Q: The target is ferredoxin: MLKIIHYRNKCIGCGVCIEHTPDCWFIDLDGKARLKGSMKKKDFYVRDVTQVEVAENEQAAKDCPVKIIKVLK
The starting antibody Fv, numbered sequentially along each chain, is: VH: EVQLVESGGGLVQPKGSLKLSCAASGFKRSNYIFNWVRQAPGKGLEWVARIFVSPEVIVTYYADSVKDRFTISRDDSQSMLYLQMNNLKTEDTAMYYCVRSLGRYWGQGTSVTVSS VL: DIQMTQSPASLSASVGETVTITCRASGNLNNAVAWFQQKQGKSPQLLVYNADNLEDGVPSRFSGSGSGTQYSLKINSLQPEDFGSYYCQHYYGGLWTFGGGTKLEIK

Computed backbone of the complex, before any changes:
Amino acid sequence: MLKIIHYRNKCIGCGVCIEHTPDCWFIDLDGKARLKGSMKKKDFYVRDVTQVEVAENEQAAKDCPVKIIKVLK
Amino acid sequence: EVQLVESGGGLVQPKGSLKLSCAASGFKRSNYIFNWVRQAPGKGLEWVARIFVSPEVIVTYYADSVKDRFTISRDDSQSMLYLQMNNLKTEDTAMYYCVRSLGRYWGQGTSVTVSS
Amino acid sequence: DIQMTQSPASLSASVGETVTITCRASGNLNNAVAWFQQKQGKSPQLLVYNADNLEDGVPSRFSGSGSGTQYSLKINSLQPEDFGSYYCQHYYGGLWTFGGGTKLEIK
């Protein structure tokens, strides 16, 4: 199952993820990025994604300066 | 292909107003983060303003040097970014750039001269 | 709110030399640092982002390094096209701050 994991509490708010896939990400009012439609687990957020979303989010994960976006294939 | 083209610069007297435009093309979504950056003649780069969408609201930030005088805005239906500059000072004389993707894409700039 | 202090302000070097430009920050930037080259009369161009990631199409003689509050740009074996101005920038918290710049001139 294709998933994205986001360790949001470590986010620094740079906005890099929005540049790669603005349909998946936004900057919330607390200044941190949020993955649209993600569910909070204890220490992270998780969402199922389509195959089209995987490639753009792999680039977002690579470019995240704190390396808190994980793409599970 | 991503392109950013600024326009609207010119010569203006102190306390005057000017509105800069940035025509943005080459991307499929309207939800990107944009910035204005300026450079005074012979000086370094200075960030001016940032605009983005947080669902249902538009959020803006300004450098202290321009706060309350400049207004950044966007018209996503026209793929346009704007910078309204009021109460201009000689210190605002600069080349103005619109910028996206953390500085991966820059326009060529538009020149603003504030002189009496 | 995090300040950037870039040094040196100017630098003279010969073709073939190696140079290093440094930026120091007033707080931890967590590698949210970019480096730009600006040739006279042109828009800035991205060289390095996230402290040490080389932008596609940038020659491998450019490299970035650093962590925390100190970051550097290194240019190995200077070429004639490398002379110009260089700027560090942080984007921690989504707010941009540029260093004061370094003018790199041919000796």
């Amino acid at each position: 199952m294709l998933k994205i994991i986001h360790y949001r509490n470590k986010c620094i708010g740079c906005g890099v993820c929005i540049e790669h896939t603005p349909d998946c990400w936004f900057i919330d009012l607390d200044g941190k990025a949020r993955l649209k439609g993600s569910m909070k687990k204890k220490d992270f957020y998780v969402r199922d994604v389509t195959q089209v979303e995987v490639a753009e989010n792999e680039q977002a994960a690579k470019d995240c300066p704190v390396k808190i976006i994980k793409v599970l294939k | 292909e991503v392109q950013l083209v600024e326009s609207g610069g010119g010569l203006v007297q102190p306390k005057g107003s000017l509105k800069l435009s940035c025509a943005a093309s080459g991307f499929k979504r309207s939800n990107y983060i944009f910035n204005w950056v300026r450079q005074a003649p012979g000086k370094g780069l200075e960030w001016v303003a940032r605009i983005f969408v947080s669902p249902e609201v538009i959020v803006t930030y300004y450098a202290d040097s321009v706060k309350d005088r400049f207004t950044i805005s966007r018209d996503d239906s026209q793929s346009m970014l704007y910078l309204q500059m009021n109460n201009l000072k000689t210190e605002d004389t600069a080349m103005y750039y619109c910028v996206r993707s953390l500085g991966r894409y820059w326009g060529q700039g538009t020149s603003v001269t504030v002189s009496s | 709110d995090i300040q950037m202090t870039q040094s040196p302000a100017s630098l003279s070097a010969s073709v073939g030399e190696t140079v290093t430009i440094t930026c120091r920050a007033s707080g931890n930037l967590n590698n949210a640092v970019a480096w730009f080259q600006q040739k006279q009369g042109k828009s800035p161009q991205l060289l390095v982002y996230n402290a040490d990631n080389l932008e596609d199409g940038v020659p491998s003689r450019f490299s970035g390094s650093g962590s925390g509050t100190q970051y550097s740009l290194k240019i190995n074996s200077l070429q004639p096209e490398d002379f110009g101005s260089y700027y560090c920038q942080h984007y921690y918290g989504g707010l941009w701050t540029f260093g004061g710049g370094t003018k790199l001139e041919i000796k």

A: All structures and outcomes here are computed predictions, and real binding may differ.

Q: The first trial combines heavy F52Y with light D52N. Heavy Phe52, in CDR-H2, rests against target Ile27, while light Asp52 has no steady contact. What happens?

A: Predicted affinity is about the same, and the starting design stays. Tyr52 keeps the Ile27 contact, so the added hydroxyl seems tolerated, and Asn52 remains free of the target. Heavy Asn31 gains a hydrogen bond to the backbone of target Pro22, without evident benefit.

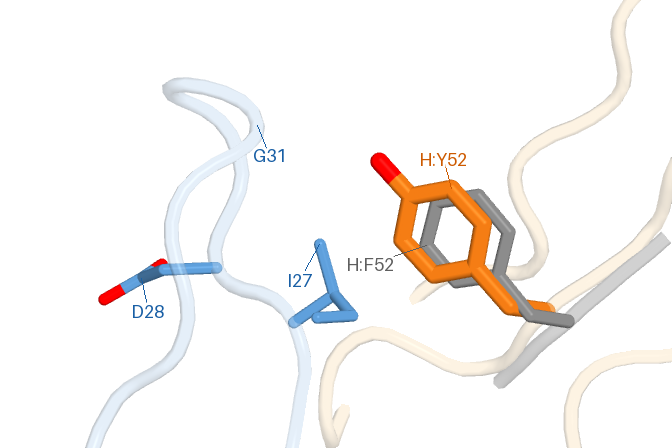
Heavy F52Y beside target Ile27, Asp28 and Gly31, with the old side chain gray, the new one orange and the target blue. In every panel, a dashed line is a polar contact in that particular model; some don't hold up in repeat predictions, and the text doesn't count them.

Q: Light Asn50 hydrogen-bonds to the backbone of target Asp63 and touches Pro65. Light Gly93 pairs backbone to backbone with target Ile12. What about N50F with G93Y?

A: Predicted affinity decreases sharply, and the complex cannot be placed reliably. Phenylalanine cannot make asparagine's hydrogen bond, and tyrosine may crowd a close backbone approach. Either could be responsible.

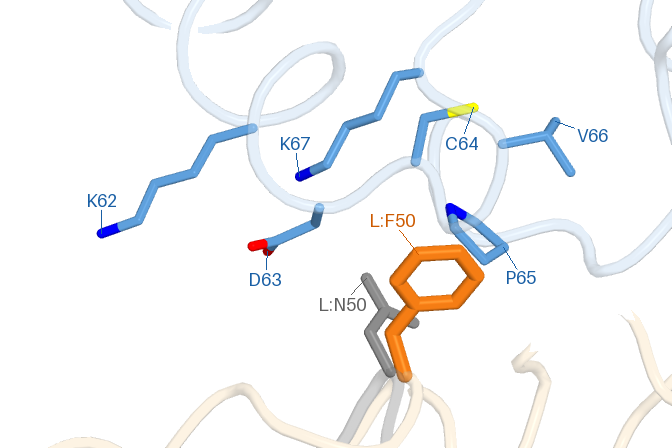
Light N50F laid onto the earlier pose, near target Asp63, Pro65 and Val66.

Q: And heavy F52T with P55I, where Phe52 contacts target Ile27 and Pro55 contacts Phe26?

A: Predicted affinity holds roughly level, and neither change is kept. Thr52 still reaches Ile27, so a ring seems unnecessary there. Ile55 loses contact, as heavy Ser54 does with Ile27, but heavy Asn31 may compensate by bonding to the backbone of target Pro22 and Trp25.

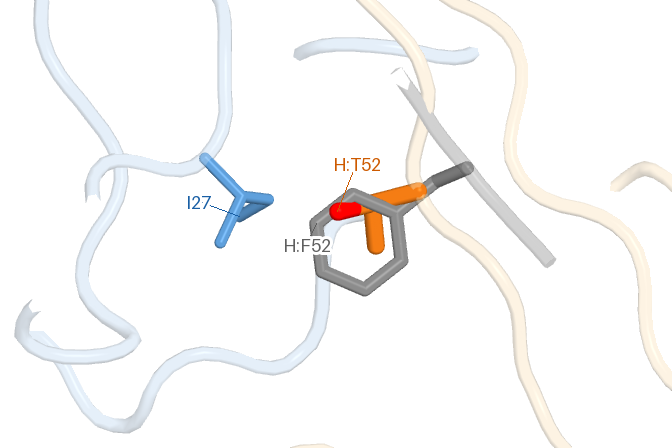
Heavy F52T beside target Ile27.

Q: Heavy Ser101, in CDR-H3, hydrogen-bonds to target Glu19 through both backbone and side chain. Light Asn50 bonds to target Asp63. How do heavy S101N and light N50D fare?

A: The variant is expected to be a much weaker binder, with no dependable pose. Aspartate lacks asparagine's side-chain donor and brings negative charge toward Asp63, a plausible cause, though Asn101 may contribute.

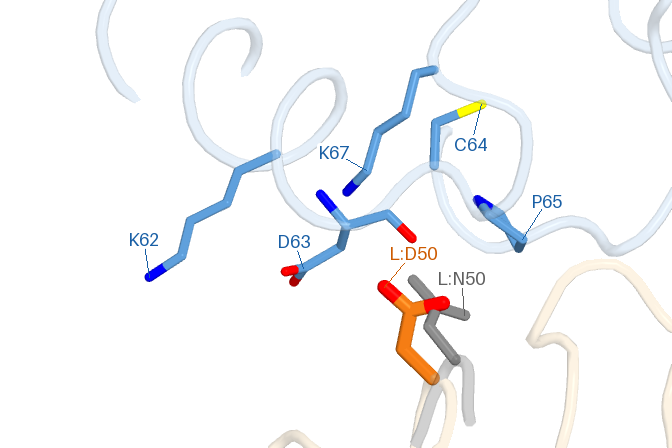
Light N50D near target Lys62, Asp63 and Pro65.

Q: Next are heavy P55V and R104N. Pro55 lies against target Phe26, and Arg104 only grazes target Asp63.

A: Predicted affinity is lower. Val55 still meets Phe26, while Asn104 makes no lasting contact. Losing a positive charge near Asp63, or proline's rigidity, may explain it.

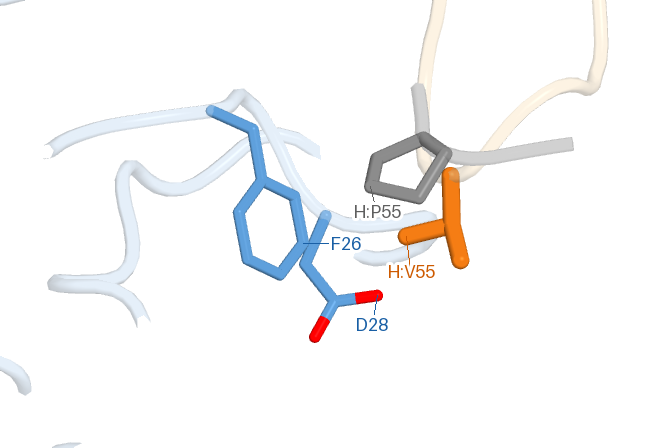
Heavy P55V near target Phe26 and Asp28.

Q: Heavy Tyr32, in CDR-H1, covers target Glu19 and Pro22, and heavy Ser54 bonds to the backbone of target Ile27. What do Y32H and S54I do?

A: They bring a predicted loss. His32 reaches only Pro22, and Ile54 trades the hydrogen bond for nonpolar contact. Heavy Arg29 gains a salt bridge to target Glu56, but heavy Arg100 loses its bridge to Glu19. A looser hold on Glu19 may be part of the cost.

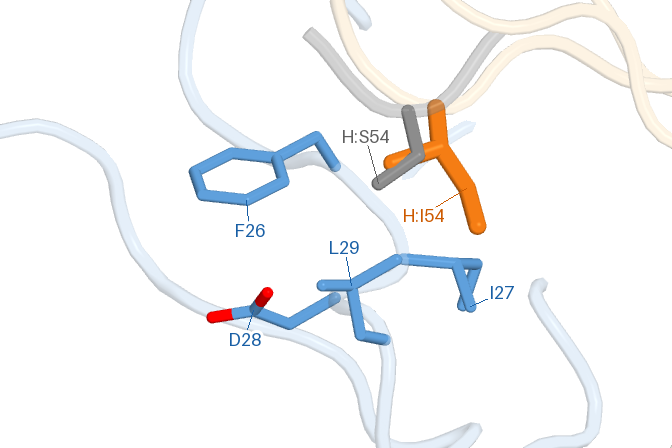
Heavy S54I near target Phe26, Ile27 and Asp28.

Q: What about light L29K with Y91Q? Leu29 just brushes target Ile12, and Tyr91, in CDR-L3, sits against target Cys14.

A: Predicted affinity is far lower, and no trustworthy pose emerges. Both changes put polar side chains in place of largely hydrophobic ones, which could unsettle the loops facing this nonpolar patch.

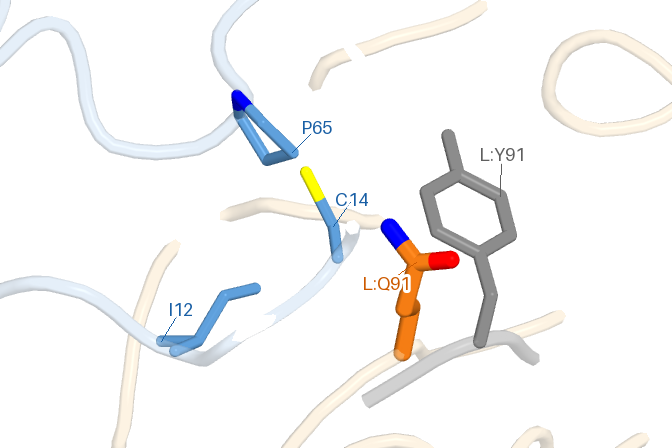
Light Y91Q near target Ile12, Cys14 and Pro65.

Q: Now heavy Y32R and L102R. Tyr32 touches target Glu19 and Pro22, and Leu102 touches target Val16.

A: Predicted affinity increases, making this the best design so far. Arg32 lies along target Ile18 and Pro22 and forms a salt bridge with Asp23, though it also nears the like-charged Lys36. Arg102 keeps Val16 and pairs with Asp63. Arginine probably suits both sites because its long stem packs while its tip reaches an acid.

The pose also shifts. Heavy Glu56 now meets target Phe26 and Lys36, while heavy Ser54, Pro55 and Arg100 lose their links to Ile27, Phe26 and Glu19. Neither arginine can be credited alone.

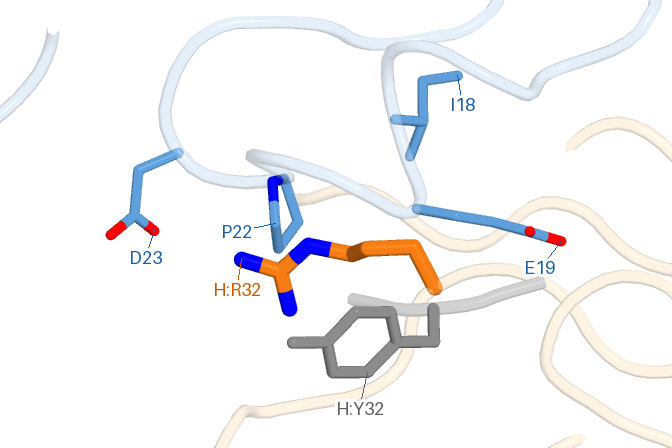
Heavy Y32R among target Ile18, Glu19, Pro22 and Asp23.

Q: On that design, heavy Arg50 hardly reaches target Cys14, and heavy Ser101 now only skims target Glu19. What follows from R50I with S101Y?

A: A predicted gain, and both changes carry forward. Tyr101 packs against Glu19, Ile50 has no steady contact, and light Tyr91 settles onto Cys14. The ring may cover surface that serine cannot, or removing Arg50 may ease the fit. The gain comes despite heavy Arg102 losing its bridge to Asp63.

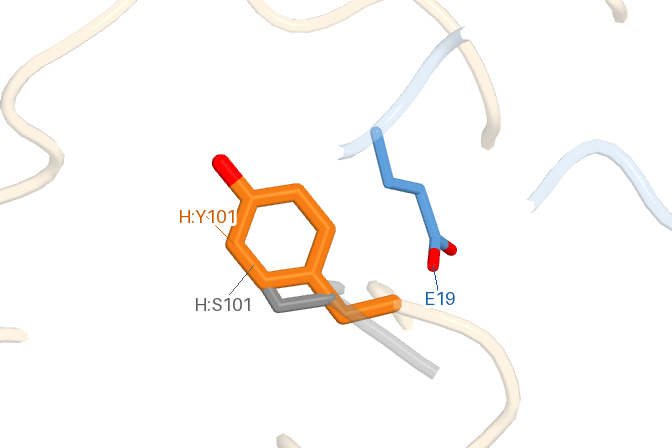
Heavy S101Y beside target Glu19.

Q: Heavy Glu56 touches target Phe26 and forms a salt bridge with Lys36. Heavy Val59 rests on target Ile27 and Leu29. How about E56V with V59Y?

A: There is a large predicted loss. Val56 keeps Phe26 but cannot pair with Lys36. Tyr59 keeps Ile27 and bonds to the backbone of Asp28 and Leu29, while heavy Val57 leaves Phe26. The new bonds apparently cannot offset the lost charge pair and disturbed packing.

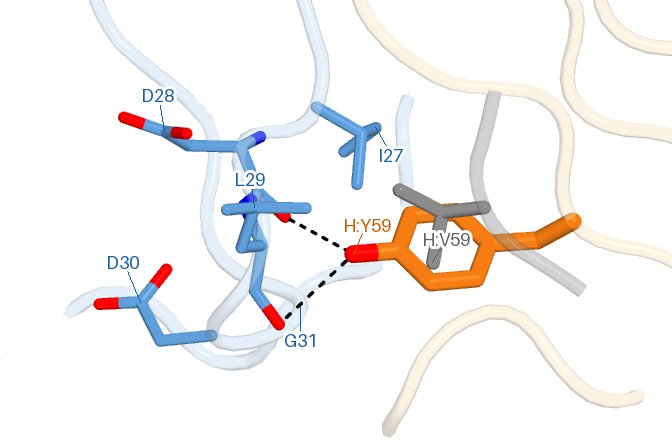
Heavy V59Y near target Ile27, Asp28 and Leu29.

Q: Heavy Pro55 now has no steady contact, and light Tyr49, in the framework, is at the fringe of target Asp63. What do heavy P55E and light Y49L give?

A: Predicted affinity drops steeply, and the pose becomes uncertain. The old contacts explain little. Glutamate might be repelled by nearby target Asp28, or either change might disturb the antibody's shape.

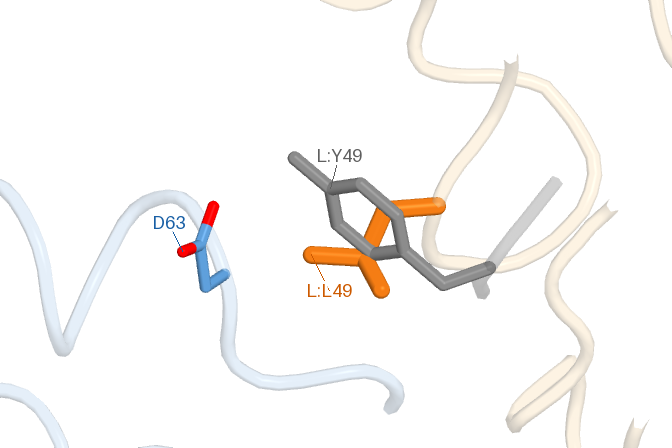
Light Y49L near target Asp63.

Q: And light N30H with Y91F, where Asn30 touches target Val66 and Tyr91 touches Cys14?

A: Predicted affinity is essentially unchanged, so the best design so far stands. His30 keeps Val66, and Phe91 contacts target Gly13 and Cys14. Given the earlier glutamine variant, the ring at 91 may matter more than the hydroxyl.

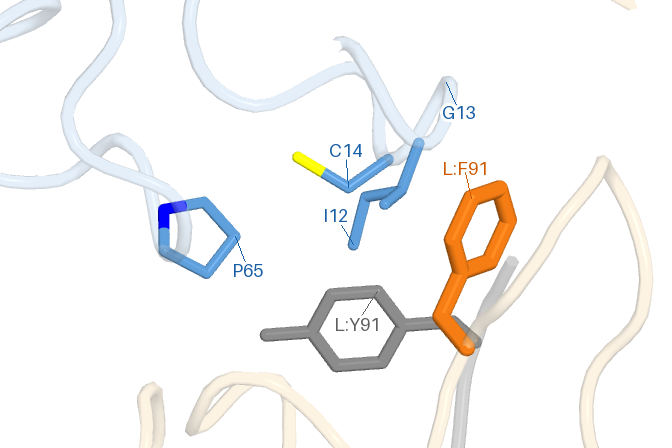
Light Y91F near target Gly13, Cys14 and Pro65.

Q: Heavy Ile33 fits against target Gly15 and Ile18, and heavy Val57 against target Phe26 and Leu29. What is the effect of I33Y with V57N?

A: The result is inferior by the score. Tyr33 contacts Glu19 instead, and Asn57 keeps only Leu29. Heavy Arg29 and Arg102 gain salt bridges to target Asp23 and Glu19, but these seem not to replace the lost hydrophobic fit.

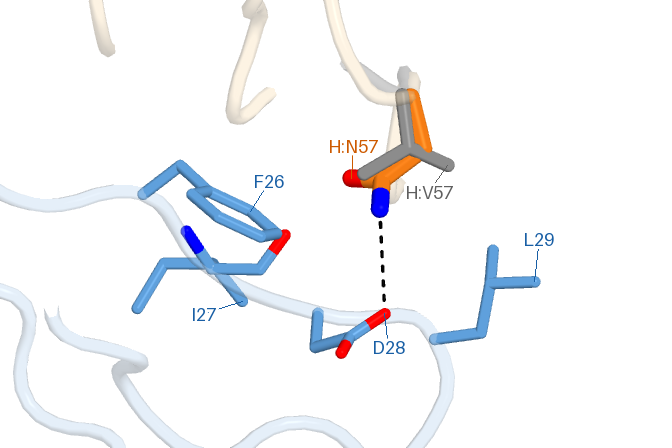
Heavy V57N near target Phe26, Ile27 and Leu29.

Q: Heavy F52Y returns, with heavy Y101G. Phe52 is on target Ile27, and Tyr101 on target Glu19.

A: Predicted affinity decreases. Tyr52 holds Ile27, but Gly101 scarcely reaches Glu19. Since F52Y appears harmless in the first trial, the missing ring at 101 is the likelier cause, although the pose has since shifted.

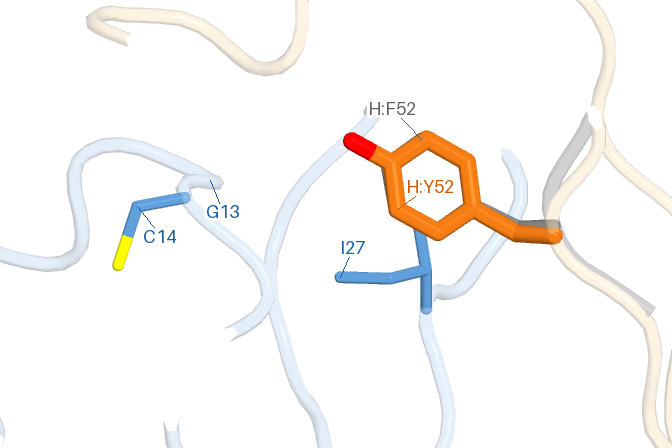
Heavy F52Y near target Gly13, Cys14 and Ile27.

Q: What about light L29I with Y92G? Leu29 has no steady contact, and Tyr92 leans on target Ile12.

A: Predicted affinity is higher, and this becomes the best design so far. Ile29 stays off the target, and Gly92 only brushes Ile12. Across the interface, heavy Ile33 regains target Glu19 and heavy Arg100 restores its salt bridge there. Less bulk in the light loop may let the heavy chain seat better, but the local contacts do not explain the gain.

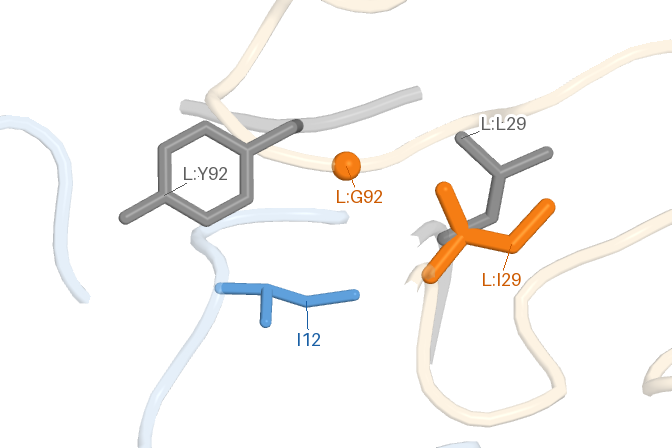
Light Y92G and L29I near target Ile12.

Q: Next, heavy F52Y joins light W96F. Phe52 contacts target Ile27, while Trp96 makes no steady target contact.

A: This is expected to be a far weaker binder. Tyr52 retains Ile27, Phe96 stays out of contact, and the salt bridge to target Glu19 passes from heavy Arg100 to Arg102. Position 96 usually lies where the two chains meet, so the smaller ring may weaken support for the loops, though this is untested alone.

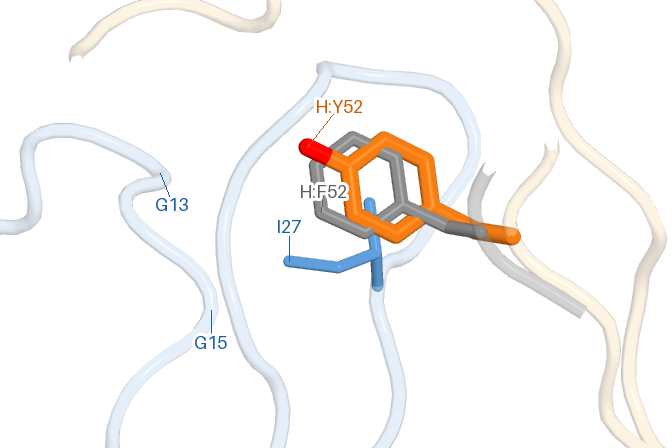
Heavy F52Y near target Gly13, Gly15 and Ile27.

Q: And heavy P55E with Y101G, where Pro55 is off the target and Tyr101 lies against target Glu19?

A: Predicted affinity falls heavily, leaving no reliable pose. Y101G with F52Y costs less, whereas both P55E variants lose their pose, which casts suspicion on glutamate at 55.

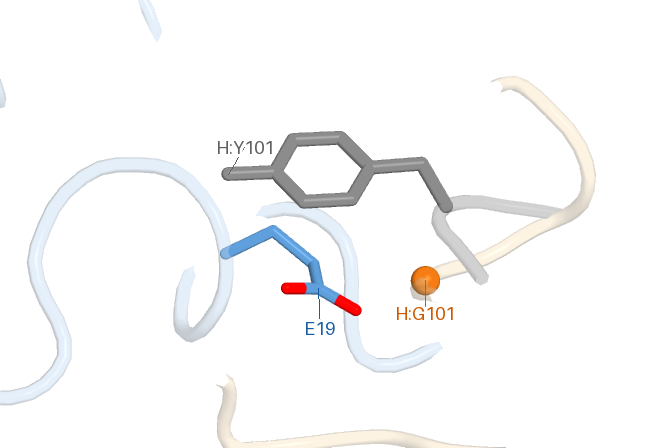
Heavy Y101G laid onto the earlier pose, near target Glu19.

Q: Which design is best overall?

A: The one carrying heavy Y32R, R50I, S101Y and L102R with light L29I and Y92G. Its predicted affinity is far higher than the start's, and its interface is modelled with confidence: VH: EVQLVESGGGLVQPKGSLKLSCAASGFKRSNRIFNWVRQAPGKGLEWVAIIFVSPEVIVTYYADSVKDRFTISRDDSQSMLYLQMNNLKTEDTAMYYCVRYRGRYWGQGTSVTVSS VL: DIQMTQSPASLSASVGETVTITCRASGNINNAVAWFQQKQGKSPQLLVYNADNLEDGVPSRFSGSGSGTQYSLKINSLQPEDFGSYYCQHYGGGLWTFGGGTKLEIK

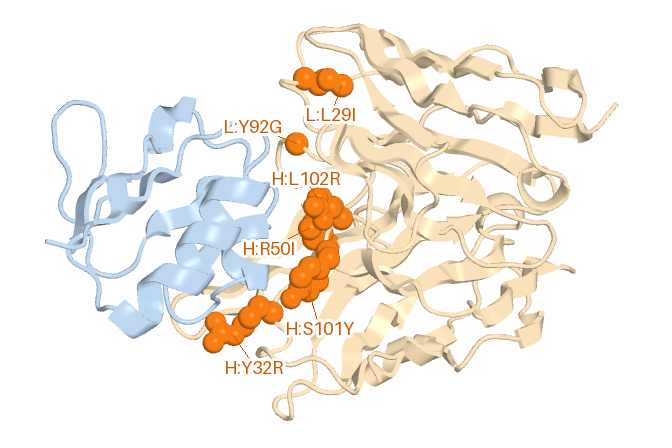
The final complex, with the target pale blue, the binder pale orange and side chains differing from the start as orange spheres.

Q: What does this target want from a binder?

A: The predictions favor hydrophobic packing flanked by matched charges. Around target Val16 to Pro22, they favor long arginines at heavy 32 and 102, compact Ile33, and a ring at heavy 101. Heavy Arg100 pairs with target Glu19, and heavy Arg29 with target Glu56. Target Phe26, Ile27 and Leu29 suit small hydrophobic residues at heavy 57 and 59, with more latitude at 52, while target Lys36 suits an acid at heavy 56.

On the light chain, they favor a hydrogen-bond donor at 50 for the backbone of target Asp63, a ring at 91 near target Pro65, and glycines at 92 and 93, with Gly93 bonding to the backbone of target Ile12.

Because changes come in pairs, the warnings are tentative. The predictions disfavor acids at light 50 or heavy 55, polar replacements at light 29 and 91 or heavy 57, extra bulk at heavy 33 and 59 or light 93, and shrinking heavy Tyr101 or light Trp96.